# Mutations in a minibinder against a bacterial thioredoxin-dependent peroxiredoxin

Target, a bacterial thioredoxin-dependent peroxiredoxin: MKIIRKEIMNLEIGMTAPNFSLKNNLGKLRNNKNYLGYKLVLYFYPKDNTPGCTKESCRFRDLNSELKKLNCNILGISADDKDSHLNFINDFNLNFELLSDPDYKISKDYGTFFVSEEFGNSINRSTFLIDENGVIINIWRDIKNPDSHPDDVLNFLNSL

Starting binder: MSVGETLRRFFRRARTREQLLRLARLLRAYFGDRFEKYIKEVEKTSSRRGLRRIKREMRREVRTNPEVQRRVRRLDRAQRRARQ

All structures and binding effects described here are computational predictions, not measurements.

Design 1. Introduced into the starting binder, Ile39→Val and Leu75→Ile are a predicted improvement for binding. Binder position 39, in helix 3, has no steady target contact before or after. In helix 5, Ile75 rests against target Phe156, Ser159 and Leu160, as leucine does. A β-branched side chain may fit this largely hydrophobic patch better, but the unchanged contacts do not explain the gain, and neither mutation is tested alone. This design becomes the parent, the best so far and the basis for further mutation.

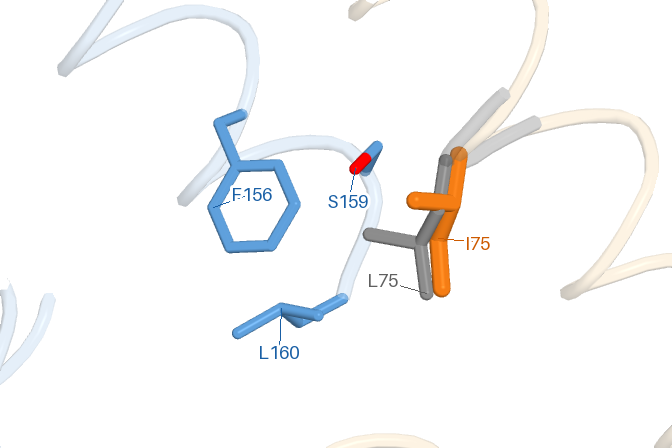
Leu75→Ile beside target Phe156, Ser159 and Leu160, with the old side chain in gray, the new one in orange and target residues in blue. Each close-up shows one of several predicted models, with close polar atoms joined by dashes; the text follows the consensus of the predictions, so the two can differ.

Design 2. For Arg22→Asn with Arg83→Gln, the computed call is better binding. In helix 2, Arg22 lies against target Gly14 and Met15, whereas Asn22 hydrogen-bonds to the target's Gly14 backbone and Thr16 and touches its Val135. Nearby, binder Arg25 and Arg28 engage target Asn133, by packing and hydrogen bonding respectively, and binder Phe10 meets target Gly14. Position 83, in a binder loop, makes no steady contact either way, so the short amide at 22 is the likelier, though unproven, cause. Both mutations are carried forward.

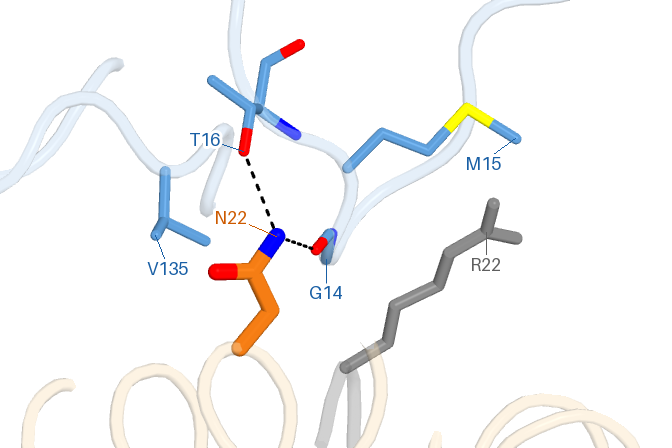
Arg22→Asn with target Gly14, Met15, Thr16 and Val135.

Design 3. The predicted outcome of Arg28→Tyr with Ala78→Met is a strongly destabilized complex. Tyr28, in helix 2, gives up the hydrogen bond to target Asn133. In helix 5, Met78 presses against target Asn155 and Ser159, which alanine only grazes, but binder Arg74 and Ile75 lose hold of target Leu160. Either the lost polar contact or crowding by methionine could be responsible. The parent is retained.

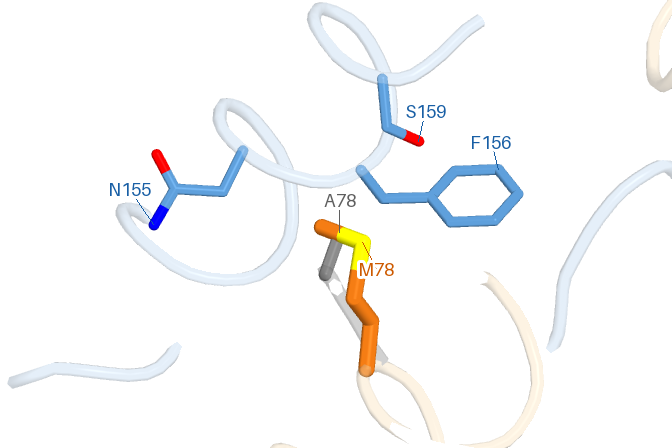
Ala78→Met with target Asn155, Phe156 and Ser159.

Design 4. Carrying Tyr30→Leu and Ile75→Ser, the binder is expected to bind far worse than the parent. In the parent, Tyr30 of helix 2 hydrogen-bonds to the backbone of target Ile137 and nestles against target Ile137, Phe156 and Leu160, a patch it partly shares with binder Ile75. The mutant cannot be placed reliably on the target, so its contacts are unknown. Leucine lacks the hydroxyl and serine offers little nonpolar surface, which plausibly weakens this patch from both sides. Neither mutation is kept.

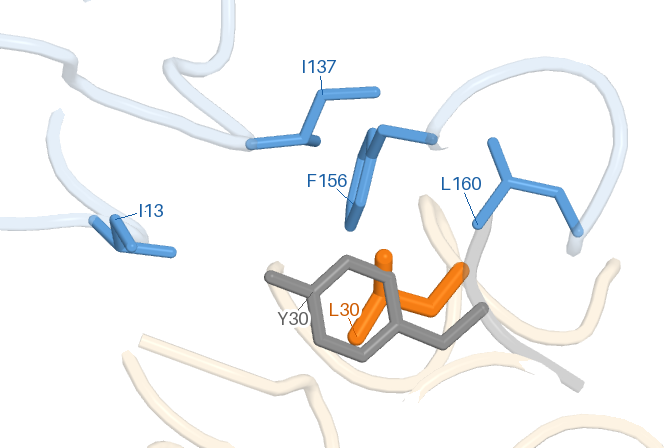
Tyr30→Leu with target Ile13, Ile137, Phe156 and Leu160.

Design 5. Binding is modelled for Phe10→Tyr and Ala78→Leu, which together hurt it severely. Tyr10, in helix 1, stays against target Gly14 and adds a hydrogen bond to its backbone, while Leu78 only brushes target Asn155 and Ser159. Binder Arg13 loses its salt bridge to target Glu12, and binder Arg74 and Ile75 again release target Leu160. The recurrence suggests that bulk at 78 disturbs the seating of helix 5, although Tyr10 may also contribute. The parent stands.

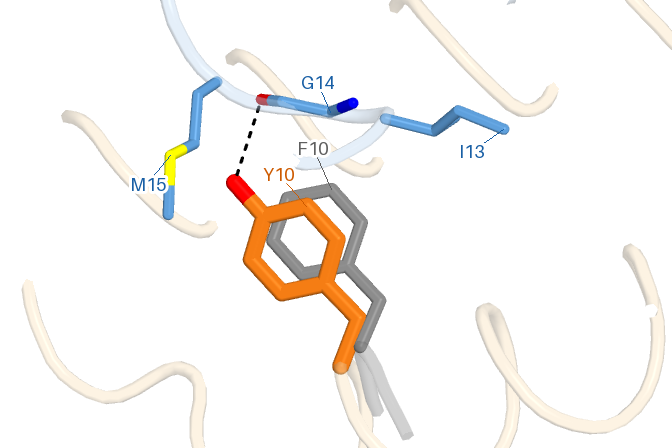
Phe10→Tyr with target Ile13, Gly14 and Met15.

Design 6. Introduced into the parent, Leu26→Met and Arg74→Lys are a large predicted setback for binding. Leu26, in helix 2, spans target Ile13 and Ile137, but methionine reaches only Ile13. In helix 5, Lys74 still touches target Ser159 but lacks arginine's hydrogen bonds to the backbone of target Ser159 and Leu160. Binder Arg71 takes up a bond to Leu160 and binder Phe10 meets target Ile13, while binder Arg28 loses target Asn133. Branched leucine may fill the space between the target isoleucines better, but this pair cannot separate the effects. Both mutations are dropped.

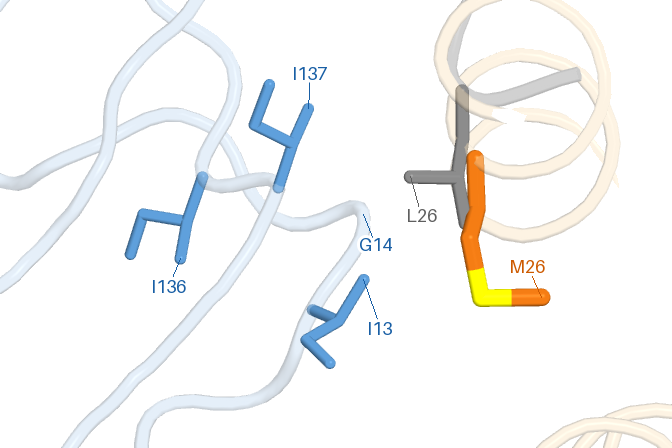
Leu26→Met with target Ile13, Gly14, Ile136 and Ile137.

Design 7. For Gln79→Tyr, the computed call is much worse binding. Gln79, in helix 5, hydrogen-bonds to target Asn138 and leans on target Phe156, whereas tyrosine scarcely engages either. Contacts around target Ile13 and Gly14 rearrange, and binder Arg25 and Arg28 lose target Asn133. The site seems to suit a slim, flexible amide better than a rigid ring. The parent is unchanged.

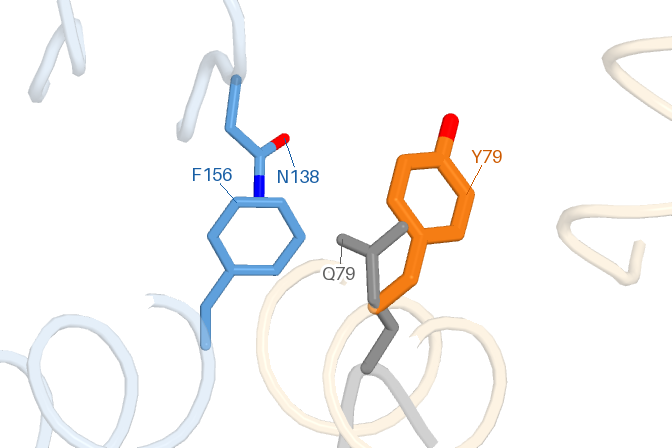
Gln79→Tyr with target Asn138 and Phe156.

Design 8. The predicted outcome of Leu26→Phe with Arg74→Glu is a far less stable complex. No trustworthy binding arrangement emerges, so any explanation rests on the parent's contacts. Phenylalanine may be too large for leucine's place against target Ile13 and Ile137. Glutamate cannot donate arginine's hydrogen bonds and may be repelled by the backbone oxygens of target Ser159 and Leu160. Neither mutation is carried forward.

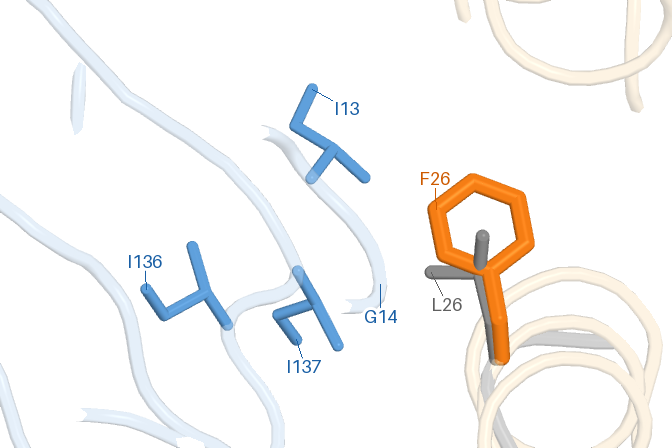
Leu26→Phe, with the variant laid onto the parent's pose, beside target Ile13, Gly14, Ile136 and Ile137.

Design 9. Carrying Phe10→Val, the binder is predicted to bind better than the parent. Phe10 sits against target Gly14, whereas Val10 only skims target Ile13, so added contact does not explain the gain. A smaller side chain may let helix 1 settle more comfortably beside this target loop. This design becomes the parent.

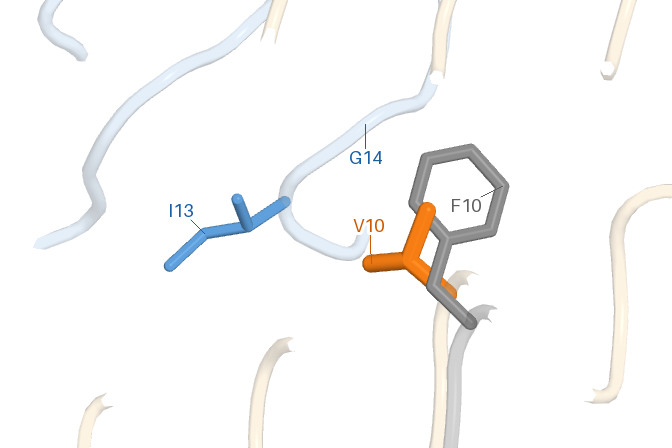
Phe10→Val with target Ile13 and Gly14.

Design 10. Binding is modelled for Arg25→Tyr, which hurts it greatly. Arg25, in helix 2, lies along target Asn133 and Val135. Tyrosine finds no lasting contact, the binder shifts on the target, and binder Arg28 loses its hydrogen bond to target Asn133. Arginine's long, flexible chain probably follows this surface in a way the ring cannot. Arg25 is retained.

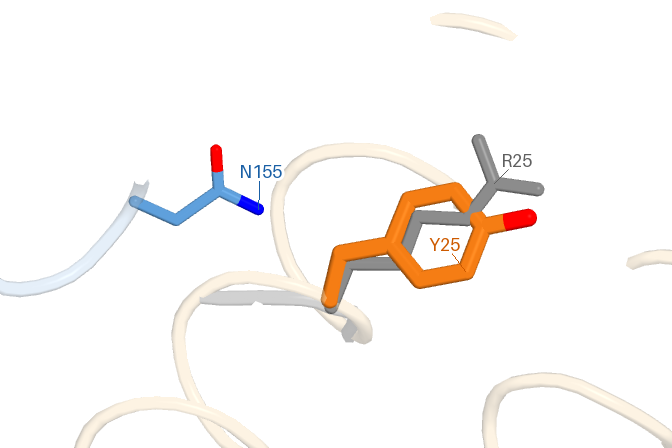
Arg25→Tyr, with the old binder laid onto the new pose and target Asn155 drawn.

Design 11. Introduced together, Asn22→Arg and Arg71→Lys are a major setback for predicted binding. The restored Arg22 touches target Met15 and Thr16 without asparagine's hydrogen bonds, and binder Arg28 loses target Asn133. Lys71, in helix 5, gives up only a glancing contact with target Leu160. Together with design 2, this points to the value of Asn22, although neither design isolates it. The parent stands.

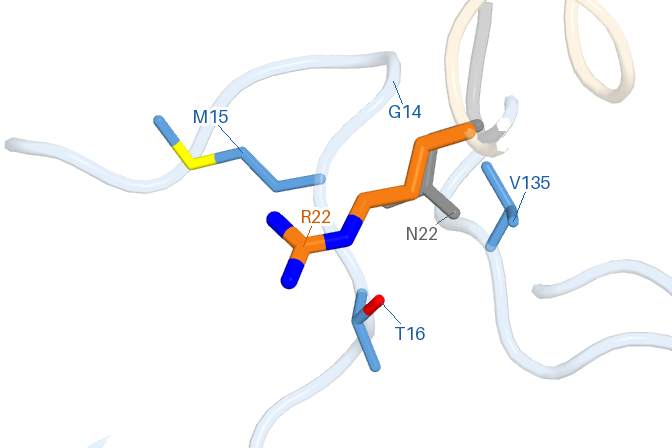
Asn22→Arg with target Gly14, Met15, Thr16 and Val135.

Design 12. For Arg25→Leu with Arg74→Tyr, the computed call is far worse binding. The binder adopts a different pose. Leu25 leaves target Asn133 and Val135 and just reaches target Ile8. Tyr74 leaves target Ser159 and Leu160, instead hydrogen-bonding to target Asp131 and contacting target Val135 and Ile137. These new contacts apparently do not make up for the original arrangement, and design 10 suggests that losing Arg25 could be enough to unsettle it. Both mutations are discarded.

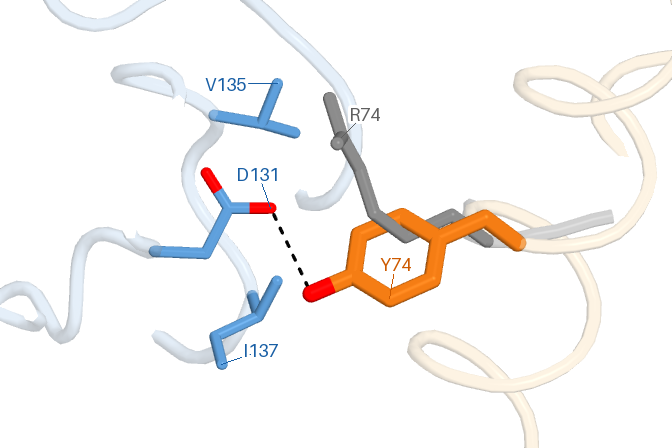
Arg74→Tyr, with the old binder laid onto the new pose, beside target Asp131, Val135 and Ile137.

Design 13. The predicted outcome of Arg74→Lys alone is a complex of about the same stability. Lysine stays against target Ser159 but loses the hydrogen bonds to the backbone of target Ser159 and Leu160. These bonds thus appear dispensable, at least when a long, positive side chain remains, which implicates Leu26→Met in the setback of design 6. The parent keeps Arg74.

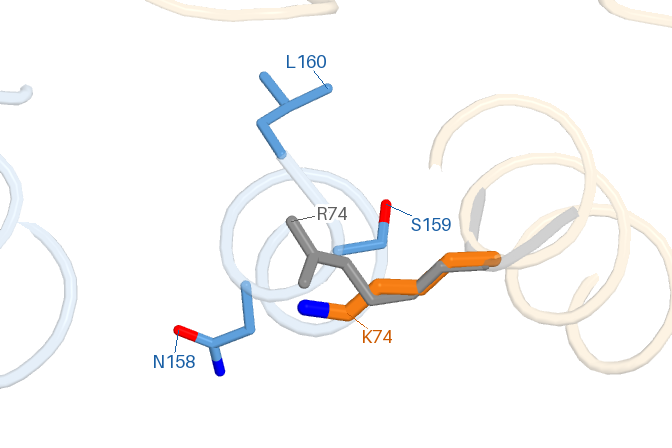
Arg74→Lys with target Asn158, Ser159 and Leu160.

Design 14. Carrying Tyr30→Met and Arg74→Phe, the binder is expected to bind much worse than the parent. Its position on the target is too uncertain to assign contacts. Methionine lacks the ring and hydroxyl that engage target Ile137, and phenylalanine removes the positive charge beside target Ser159 and Leu160. The resemblance to design 4 suggests that Tyr30 is an anchor, although each design includes a second mutation. Neither change is kept.

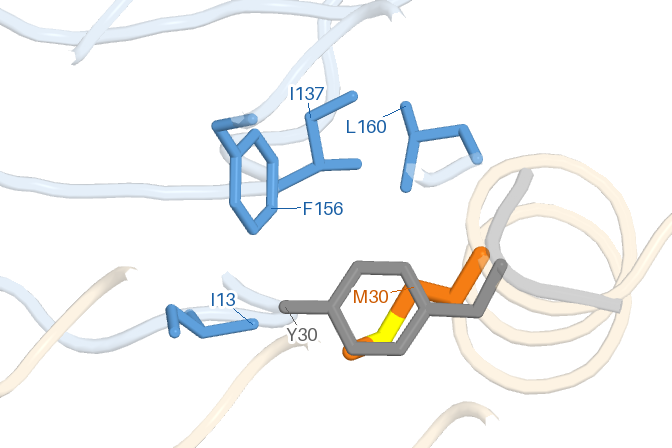
Tyr30→Met with target Ile13, Ile137, Phe156 and Leu160.

Design 15. Binding is modelled for Val10→Tyr, which hurts it sharply. Where valine hardly meets the target, tyrosine lies against target Glu12 and Ile13, hydrogen-bonding to the former and to the backbone of the latter. Binder Asn22 and Leu26 gain contact with target Gly14, but Asn22 loses target Thr16 and Val135, and binder Arg25 loses target Asn133. The large ring seems to win its contacts at the expense of those on helix 2, consistent with designs 5 and 9. Val10 is retained.

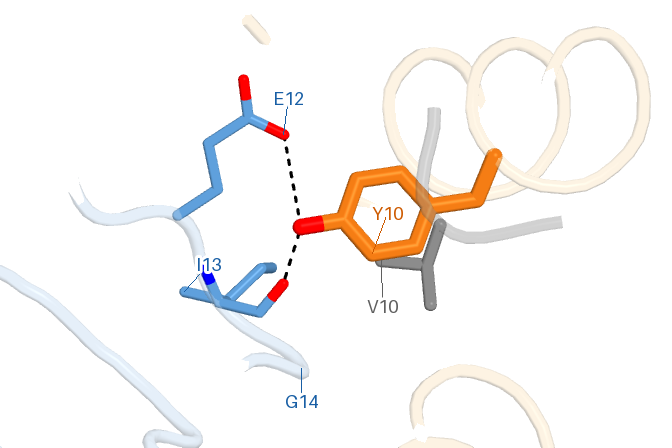
Val10→Tyr with target Glu12, Ile13 and Gly14.

The best design overall is design 9, which carries Phe10→Val, Arg22→Asn, Ile39→Val, Leu75→Ile and Arg83→Gln. It is predicted to bind far better than the starting binder, and its interface is modelled with confidence.

Final binder: MSVGETLRRVFRRARTREQLLNLARLLRAYFGDRFEKYVKEVEKTSSRRGLRRIKREMRREVRTNPEVQRRVRRIDRAQRRAQQ

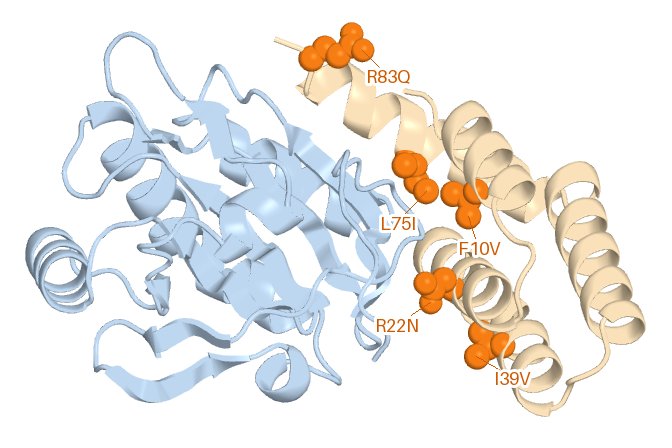
The whole final complex, with the target in pale blue, the binder in pale orange and side chains that differ from the start as orange spheres.

Against this target, the predictions favor a hydrophobic center supplied by helices 2 and 5. Binder Leu26 spans target Ile13 and Ile137, binder Tyr30 combines ring packing with a hydrogen bond to the target's Ile137 backbone, and binder Ile75 covers target Phe156 and Leu160. Around this center they favor polar binder side chains: a short amide at 22 for target Gly14 and Thr16, arginines at 25 and 28 near target Asn133, and glutamine at 79 against target Phe156. Either arginine or lysine serves at 74. On helix 1 they favor a small residue such as valine at 10, with binder Arg9 and Arg13 forming salt bridges to target Glu12.

The predictions disfavor tyrosine at binder positions 10, 25 and 79. On the less direct evidence of paired mutations, they also disfavor enlarging Ala78 or replacing Asn22, Leu26, Arg28 or Tyr30. Bulky residues that gain contacts of their own while displacing those of their neighbors are expected to weaken binding.